The surface covered by this binder joined two kinds of ground: an acidic stretch of helix and loop rich in glutamate, and beside it a greasy patch of strands lined with aromatic side chains. It belonged to a DUF1963 domain-containing protein from an unclassified Gordonia, and the binder was an antibody Fv. Every structure and every binding outcome described here was computed, not measured.

Target: MTQPQRGNVRVHFTKAEMEEGLLETGHPYPDVIWKVEGGVLFMRFASSNQGENSWDYIFSPSKWAWIETE

Starting binder: VH: QVQLVQSGGGLVQPGGSLRVSCAASGFTFSKSTMDWVRQAPGKGFEWVGRSKSEEDGYTTEYAASVRGRFTISRHTSEDLLYLELNTVKTEDTAVYFCARQPKFHSYVRLYHVLFNIWGQGTMVTVSS VL: DIQMTQSPSSVSASVGDRVIITCRASQGISRQLAWYQQKPGRAPRLLIYDGLFPKSGVPSRFSGRGSGTEFTLTINSLQPEDFATYYCQQYGDDSGTFGGGTKVEIK

The two are predicted to dock like this:
């Protein structure tokens, strides 16, 4: 089990998944709890106060290319 | 460049019919979910319905207020989206917009009925 | 359908003022909420999606916040070009229900 981390994440989606006109660079997700498990990216906003297994975003390996963390 | 150019519309009597058209360019029309949204004069917006992508069989869904009276269809080789208004009522008077749902990032909650690209709008007036 | 209640229905403000517009959903929609700007005779323009993220090219004075049932759009320093009507829209289900709108008038 990968331990979740907390911080700011910028997600770089695959070109097939980029939405024209929304954001042209990495998509910022401020102050999230996140993990990568089996190539799947999980994120939830730290402010959401949800349970440990409740996620705001789940991206399969085909949807995202790489992330920047702080 | 991505755009939606609308045509059709005008004056129609209650109980009548007319068609509004929406021409798409600059994106892959068959891979996009397309919606119709209307705005009555001086009022807010009401979602009317959608045509899903080719992957989803171009299936359609409608708001309860128009189900059974309106039909959404496509001319896929010409990249045209149609809204056929039948058995119209005075409360159908509105500006009708076609709109494209964004090509989408996966979300846990799977509904993505928001619109980043809009047509210019087509006025439909239902009056005796 | 999920109902959206938007307030205020209108506001008059001066250039440089901070304007806050609120939308409440009848049930939880997570962050599945968009904000639009519409000028008279024009199609709406998407400003904010997922309750938080500005679309590319949207000025930094526009910000969104909220989750669950309560959401706000803030214009931190109102400019003359911000005279418009603003709408929220939920996408927590496939009906895409809009709020009733807030007309922002510049004085």
């Amino acid at each position: 089990m990968t331990q979740p981390q907390r911080g700011n994440v910028r997600v770089h989606f695959t070109k097939a998944e980029m939405e024209e006109g929304l954001l042209e660079t990495g998509h910022p997700y401020p102050d999230v709890i996140w993990k990568v498990e089996g190539g799947v990216l999980f994120m939830r906003f730290a402010s959401s106060n949800q349970g440990e297994n409740s996620w705001d975003y789940i991206f399969s390996p085909s949807k995202w290319a790489w992330i920047e963390t702080e | 460049q991505v755009q939606l150019v609308q045509s059709g519309g005008g004056l129609v009597q209650p109980g009548g019919s007319l068609r509004v058209s929406c021409a798409a360019s600059g994106f892959t029309f068959s891979k996009s979910t397309m919606d119709w949204v209307r705005q009555a004069p001086g009022k807010g917006f009401e979602w009317v319905g959608r045509s899903k992508s080719e992957e989803d069989g171009y299936t359609t869904e409608y708001a309860a207020s128009v189900r059974g009276r309106f039909t959404i269809s496509r001319h896929t080789s010409e990249d045209l989206l149609y809204l056929e208004l039948n058995t119209v009522k005075t409360e159908d008077t509105a500006v009708y917009f076609c709109a494209r749902q964004p090509k989408f990032h996966s979300y846990v909650r799977l509904y993505h009925v928001l619109f980043n690209i809009w047509g210019q709008g087509t006025m439909v007036t239902v009056s005796s | 359908d999920i109902q959206m209640t938007q307030s205020p229905s209108s506001v008059s403000a001066s250039v440089g003022d901070r304007v806050i517009i609120t939308c409440r959903a009848s049930q939880g929609i997570s962050r599945q909420l968009a904000w639009y700007q519409q000028k008279p005779g024009r199609a709406p323009r998407l400003l904010i999606y997922d309750g938080l993220f500005p679309k590319s090219g949207v000025p930094s004075r526009f910000s969104g916040r909220g989750s669950g049932t309560e959401f706000t759009l803030t214009i931190n320093s109102l400019q003359p070009e911000d005279f418009a009507t603003y709408y929220c829209q939920q996408y927590g289900d496939d009906s895409g229900t809009f709020g009733g709108g807030t007309k922002v008038e510049i004085k």

H: marks the heavy chain and L: the light chain; residues without a prefix belong to the target. Numbers run sequentially along each chain.

In the starting model, CDR-H3 supplied much of the contact. H:Arg100 formed a salt bridge with Glu19, H:Pro102 lay against Glu19 and Leu22, and H:His105 met Phe13, Glu17 and Phe59. The light chain covered Phe45, Tyr29 and His27 with L:Phe53, while L:Asp50 hydrogen-bonded to Tyr57. This design was the first parent; each later step edited whichever design was then best.

### Step 1: H:Asn116→Asp

H:Asn116, in CDR-H3, hydrogen-bonded through its side chain to the backbone of Glu20. The edit replaced its neutral amide with a negative carboxylate.

Verdict: a predicted equivalent binder, so the parent stayed. H:Asp116 now lay against Leu22. H:Arg100 lost its salt bridge with Glu19, while H:Thr28 gained a hydrogen bond to Glu20 and H:Lys103 shifted its backbone hydrogen bond from Glu19 to Glu20. Gains and losses near the glutamates may simply have offset one another.

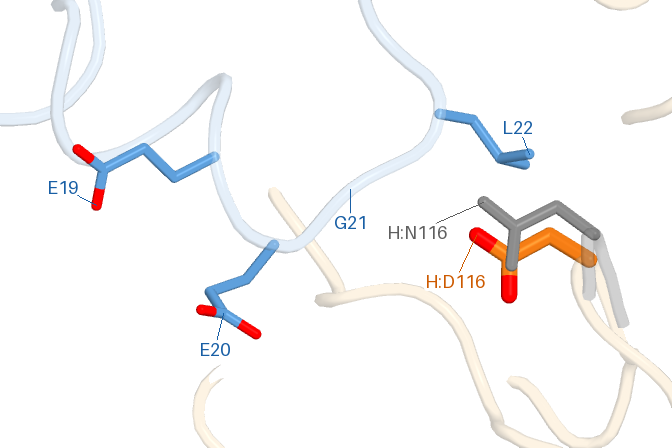
Close-up of H:Asn116→Asp near Glu19, Glu20, Gly21 and Leu22, with the old side chain gray, the new one orange and the target's residues blue. Only one of the repeated predictions is pictured each time, with dashes for its possible hydrogen bonds; the text counts only contacts that most of the models share.

### Step 2: H:Arg100→Ile, H:His105→Arg, H:Val108→Asn and L:Arg31→Phe

Besides the contacts of H:Arg100 and H:His105 given above, H:Val108 covered Asp56 and Ile58. In CDR-L1, L:Arg31 lay on Phe45 and hydrogen-bonded to Ser47.

With these four edits, the binder was predicted to hold the target less firmly, and the parent was kept. The variant's pose was too uncertain to read new contacts from. Losing the positive charge that paired with Glu19 may have contributed, but the edits were not separated here.

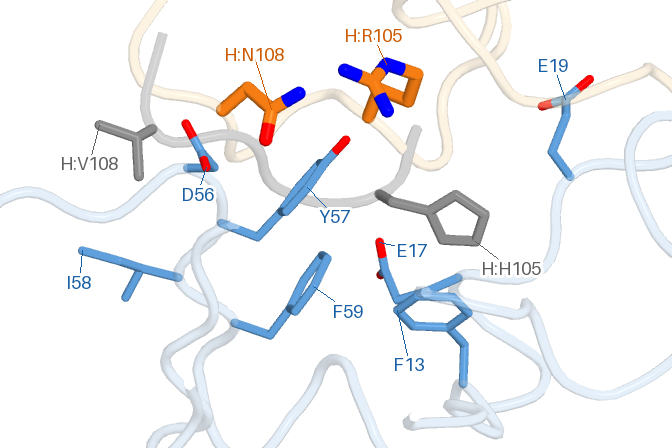
Close-up of H:His105→Arg and H:Val108→Asn, with the variant laid onto the parent's pose, near Phe13, Glu17, Glu19, Asp56, Tyr57, Ile58 and Phe59.

### Step 3: L:Lys55→Val

L:Lys55, in CDR-L2, rested its long side chain on Gly21, in the glutamate-bearing loop. Valine is shorter and uncharged.

Under this edit, the predicted affinity moved downward, and L:Lys55 remained. No trustworthy placement emerged for the valine. A likely reason is the loss of reach and positive charge beside an acidic loop.

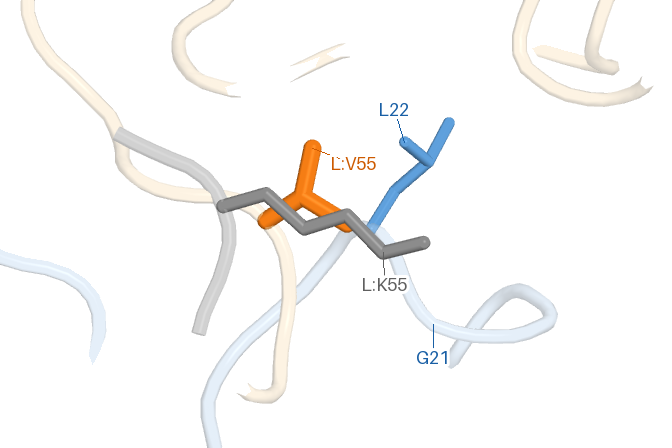
Close-up of L:Lys55→Val near Gly21 and Leu22.

### Step 4: L:Ser56→Asp

Next along CDR-L2, L:Ser56 made only marginal contact with Gly21 and Glu24. The edit put a negative charge there.

Compared with the parent, it produced looser predicted binding and was not carried forward. The new contacts could not be assigned with confidence. Repulsion between the aspartate and nearby Glu24 is a plausible cause.

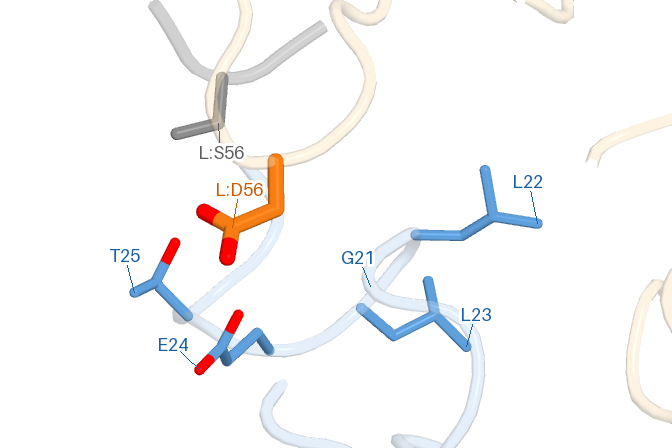
Close-up of L:Ser56→Asp near Gly21, Leu22, Leu23, Glu24 and Thr25.

### Step 5: L:Phe53→His

L:Phe53, also in CDR-L2, spread over His27, Tyr29 and Phe45. Histidine kept an aromatic ring but made it smaller and more polar.

Verdict: a much impaired binder, by prediction; the phenylalanine stayed. The variant had no dependable pose. The size of the drop suggests that this greasy pocket valued a large, nonpolar ring.

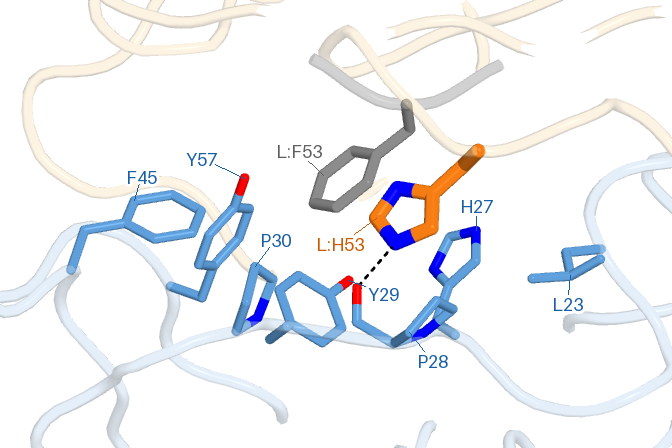
Close-up of L:Phe53→His near Leu23, His27, Pro28, Tyr29, Pro30, Phe45 and Tyr57.

### Step 6: L:Ser56→Tyr

This step returned to L:Ser56, with its slight contact to Gly21 and Glu24, and tried a large aromatic side chain in place of a small one.

With L:Tyr56, the binder was predicted to hold the target less firmly, and the serine was retained. Again the contacts were left unresolved. Tyrosine carries no negative charge, so bulk is the likelier problem here.

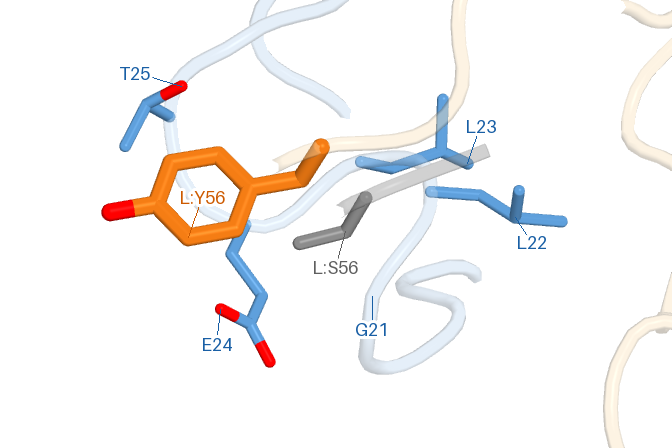
Close-up of L:Ser56→Tyr near Gly21, Leu22, Leu23, Glu24 and Thr25.

### Step 7: L:Tyr49→Ala

L:Tyr49, a framework residue, lay against Leu22 and His27 and hydrogen-bonded to His27. Alanine removed both the ring and the hydroxyl.

Under this edit, the predicted affinity moved downward; the parent was unchanged. The model did not settle on a clear arrangement. The loss of nonpolar cover and a polar partner together offers a simple explanation.

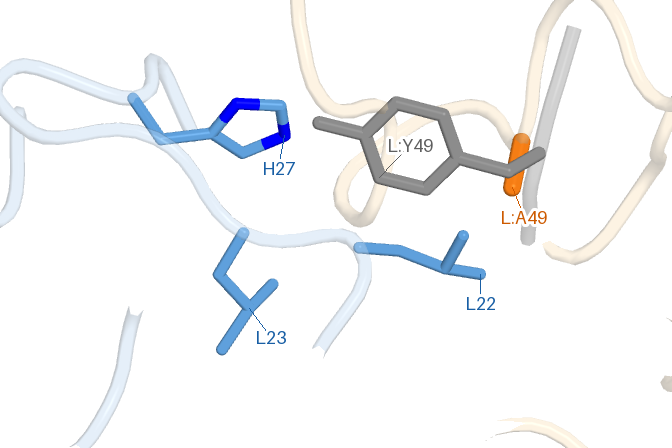
Close-up of L:Tyr49→Ala near Leu22, Leu23 and His27.

### Step 8: L:Arg31→Gly

L:Arg31, which lay on Phe45 and hydrogen-bonded to Ser47, was cut back to glycine, which has no side chain.

Compared with the parent, the variant produced far looser predicted binding, so the arginine stayed. No new contacts could be read reliably. Phe45 was probably left with less cover.

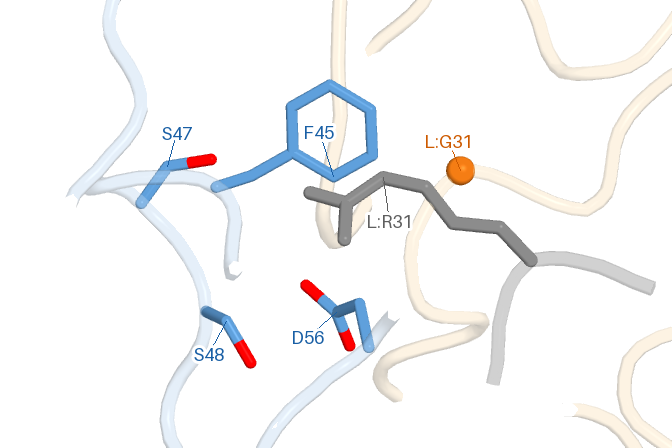
Close-up of L:Arg31→Gly near Phe45, Ser47, Ser48 and Asp56.

### Step 9: H:Phe104→Asn

H:Phe104 sat in the middle of CDR-H3 yet had no steady contact with the target. The edit exchanged a greasy ring for a small polar side chain.

Verdict: an improved binder, by prediction, and H:Asn104 became part of the new parent. The asparagine only grazed Lys63, so direct contacts do not explain the gain. Polarity may have suited a position that did not bury itself in the target.

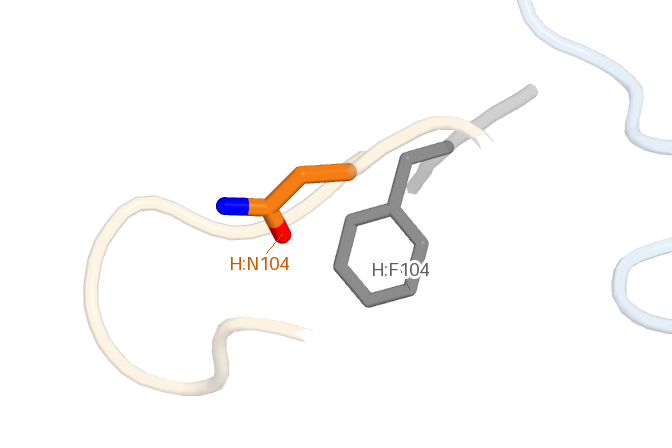
Close-up of H:Phe104→Asn, where no target residue is close enough to be drawn.

### Step 10: L:Arg31→Phe

In the new parent, L:Arg31 still covered Phe45 and hydrogen-bonded to Ser47. Phenylalanine, earlier tried only in company, was now tested alone.

With L:Phe31, the binder was predicted to hold the target just as firmly, and the parent kept its arginine. The hydrogen bond to Ser47 disappeared, but contact with Phe45 survived. Aromatic cover may have made up for the lost polar contact.

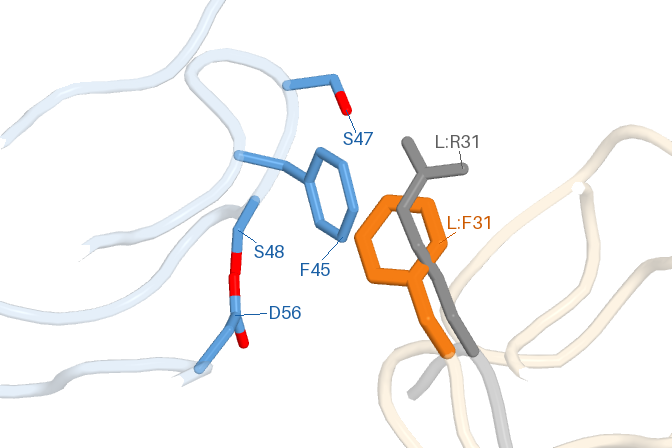
Close-up of L:Arg31→Phe near Phe45, Ser47, Ser48 and Asp56.

### Step 11: H:Ser106→Tyr, H:Tyr107→Phe, H:Leu114→Ser and L:Asp50→Asn

In this parent, H:Ser106 touched Tyr57 and Phe59, and its side chain hydrogen-bonded to the backbone of Ile58. H:Tyr107 paired backbone to backbone with Ile58 and covered Ile58 and Ser60. H:Leu114 brushed Leu22, and L:Asp50 hydrogen-bonded to Tyr57.

Under the combined edits, the predicted affinity moved sharply downward; none was kept. The resulting contacts were uncertain. Crowding by H:Tyr106 is one possibility, but the drop cannot be assigned to any single edit.

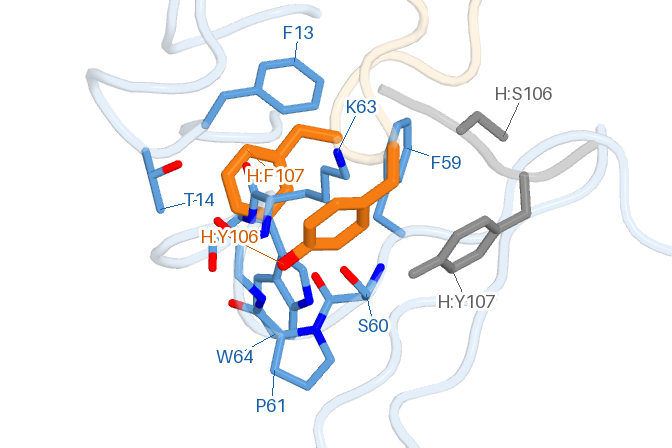
Close-up of H:Ser106→Tyr and H:Tyr107→Phe, with the variant laid onto the parent's pose, near Phe13, Thr14, Phe59, Ser60, Pro61, Ser62, Lys63 and Trp64.

### Step 12: H:His105→Pro, H:Tyr107→Ile, L:Ser30→Asn and L:Arg31→Phe

H:His105 touched Glu17, Leu23 and Phe59, and its side chain hydrogen-bonded to the backbone of Glu17. H:Tyr107 and L:Arg31 kept the contacts already described, while L:Ser30 just reached Asp56.

Compared with the parent, the set produced tighter predicted binding, and all four edits were carried forward. H:Pro105 covered Phe13, Glu17, Leu23 and Phe59; H:Ile107 kept its backbone pairing with Ile58 but lost Ser60. L:Asn30 hydrogen-bonded to Asp56, and L:Phe31 covered Phe45, Asp56 and Tyr57. H:Val108 lost contact with Asp56. Broader nonpolar cover may have helped, though the share of each edit is unknown.

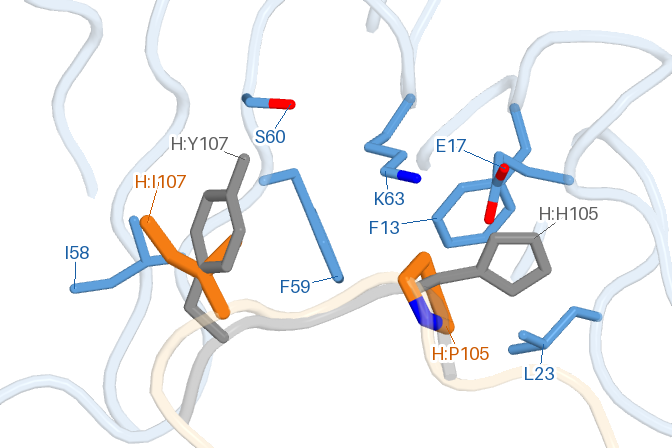
Close-up of H:His105→Pro and H:Tyr107→Ile near Phe13, Glu17, Leu23, Ile58, Phe59, Ser60 and Lys63.

### Step 13: L:Asp94→Tyr

L:Asp94, in CDR-L3, had no steady contact with the target. The edit replaced its small charged side chain with a large aromatic one.

Verdict: an impaired binder, by prediction; the aspartate remained. L:Tyr94 made no steady contact either. Elsewhere, H:Pro102 gained Gly21 and H:Lys103 gained a backbone pairing with Glu20, while L:Phe31 lost Tyr57. These mixed changes do not clearly explain the result.

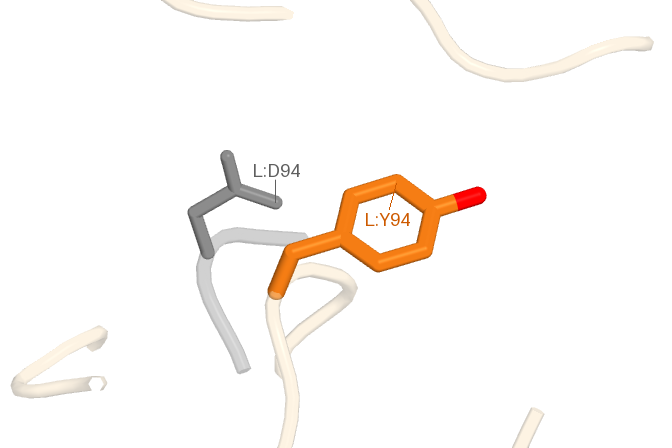
Close-up of L:Asp94→Tyr, where no target residue is close enough to be drawn.

### Step 14: H:Ser106→Arg, H:Val108→Ala, L:Tyr49→Asn and L:Ser56→Arg

H:Ser106 still held the Ile58 backbone and touched Tyr57 and Phe59; H:Val108 covered Tyr57 and Ile58. L:Tyr49 now hydrogen-bonded to the Leu22 backbone as well as to His27, and L:Ser56 paired backbone to backbone with Gly21.

With these edits, the binder was predicted to hold the target far less firmly, and the parent stood. The new arrangement was unclear. Large side chains replacing two small serines may have crowded the interface, but the four effects remain entangled.

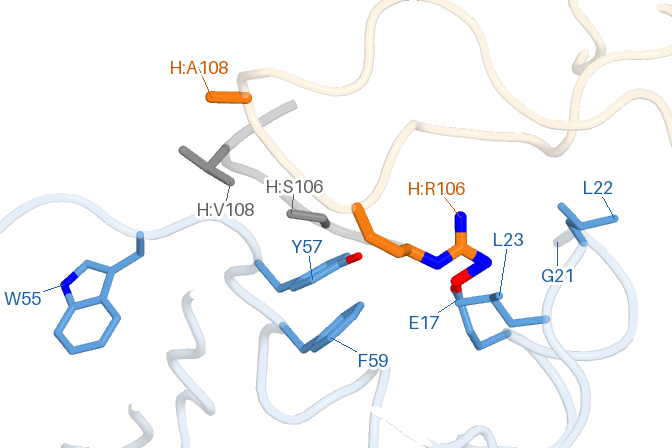
Close-up of H:Ser106→Arg and H:Val108→Ala near Glu17, Gly21, Leu22, Leu23, Trp55, Tyr57 and Phe59.

### Step 15: L:Leu52→Ile

L:Leu52, in CDR-L2, lay on Phe45. Isoleucine kept the same greasy character but branched nearer the backbone.

Under this edit, the predicted affinity moved upward, and L:Ile52 entered the parent. It still covered Phe45, while H:Pro105 gained contact with Lys63 and L:Phe53 with Pro30. The changed shape may have allowed a slightly better fit around it.

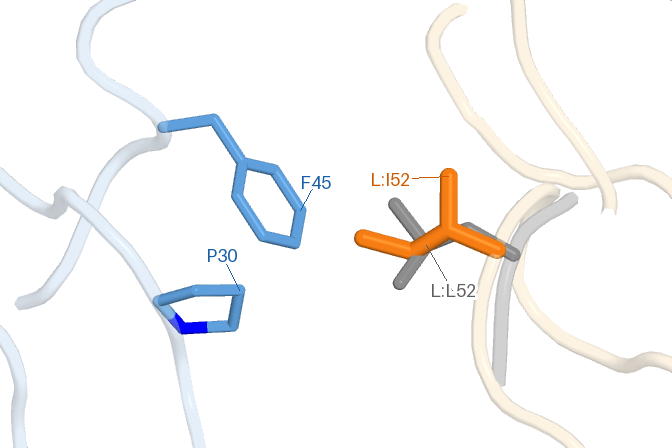
Close-up of L:Leu52→Ile near Pro30 and Phe45.

### Step 16: H:Pro105→Leu

H:Pro105 now touched Phe13, Leu23, Phe59 and Lys63. Leucine was also nonpolar, but more flexible.

Compared with the parent, the edit produced looser predicted binding, and the proline stayed. H:Leu105 kept only Leu23, and H:Ser106 lost its contact with Phe59. Proline's rigidity probably suited this spot better.

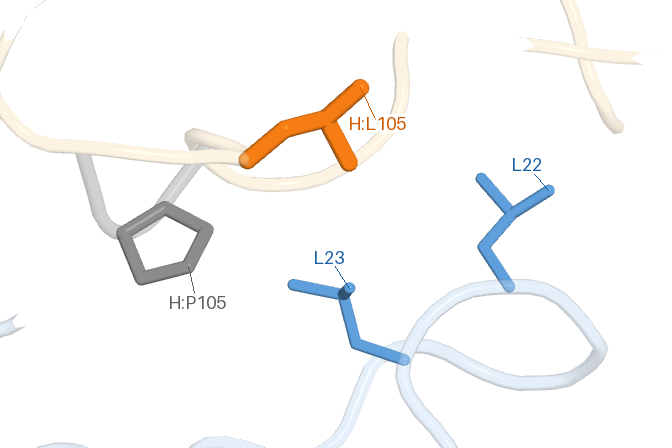
Close-up of H:Pro105→Leu near Leu22 and Leu23, with the old binder laid onto the new pose.

### The final design

The best design was the parent left standing after the last step. It combined H:Asn104, H:Pro105, H:Ile107, L:Asn30, L:Phe31 and L:Ile52, and was predicted to bind far better than the start. Its modelled interface carried moderate confidence.

Final binder: VH: QVQLVQSGGGLVQPGGSLRVSCAASGFTFSKSTMDWVRQAPGKGFEWVGRSKSEEDGYTTEYAASVRGRFTISRHTSEDLLYLELNTVKTEDTAVYFCARQPKNPSIVRLYHVLFNIWGQGTMVTVSS VL: DIQMTQSPSSVSASVGDRVIITCRASQGINFQLAWYQQKPGRAPRLLIYDGIFPKSGVPSRFSGRGSGTEFTLTINSLQPEDFATYYCQQYGDDSGTFGGGTKVEIK

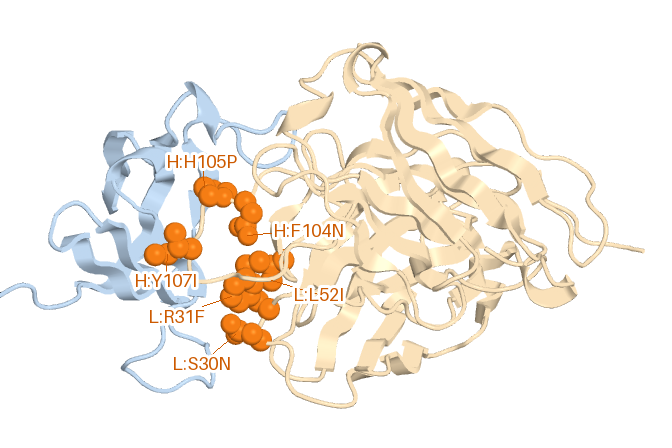
The whole final complex, with the target pale blue, the binder pale orange and the side chains that differ from the start shown as orange spheres.

### What this target wants from a binder

The predictions favor nonpolar cover over the strand patch. L:Phe53 should stay a large greasy ring. L:31 needs a side chain that covers Phe45: arginine and phenylalanine fared alike when compared directly, whereas glycine fared far worse. Isoleucine is favored at L:52, and proline at H:105 over leucine.

Near the acidic loop, they favor keeping L:Lys55 long and positive, and L:Ser56 small and neutral. H:Arg100 met Glu19 in the final model, but its replacement was tested only among other edits. L:Tyr49 appears to need its ring.

Avoid bulk at H:Ser106, though with caution, since both larger replacements came in groups. Keeping H:Val108 and L:Asp50 is likewise prudent rather than proven. Finally, positions without steady contact still matter: the predictions favor asparagine at H:104 and disfavor tyrosine at L:94, for reasons the contacts do not settle.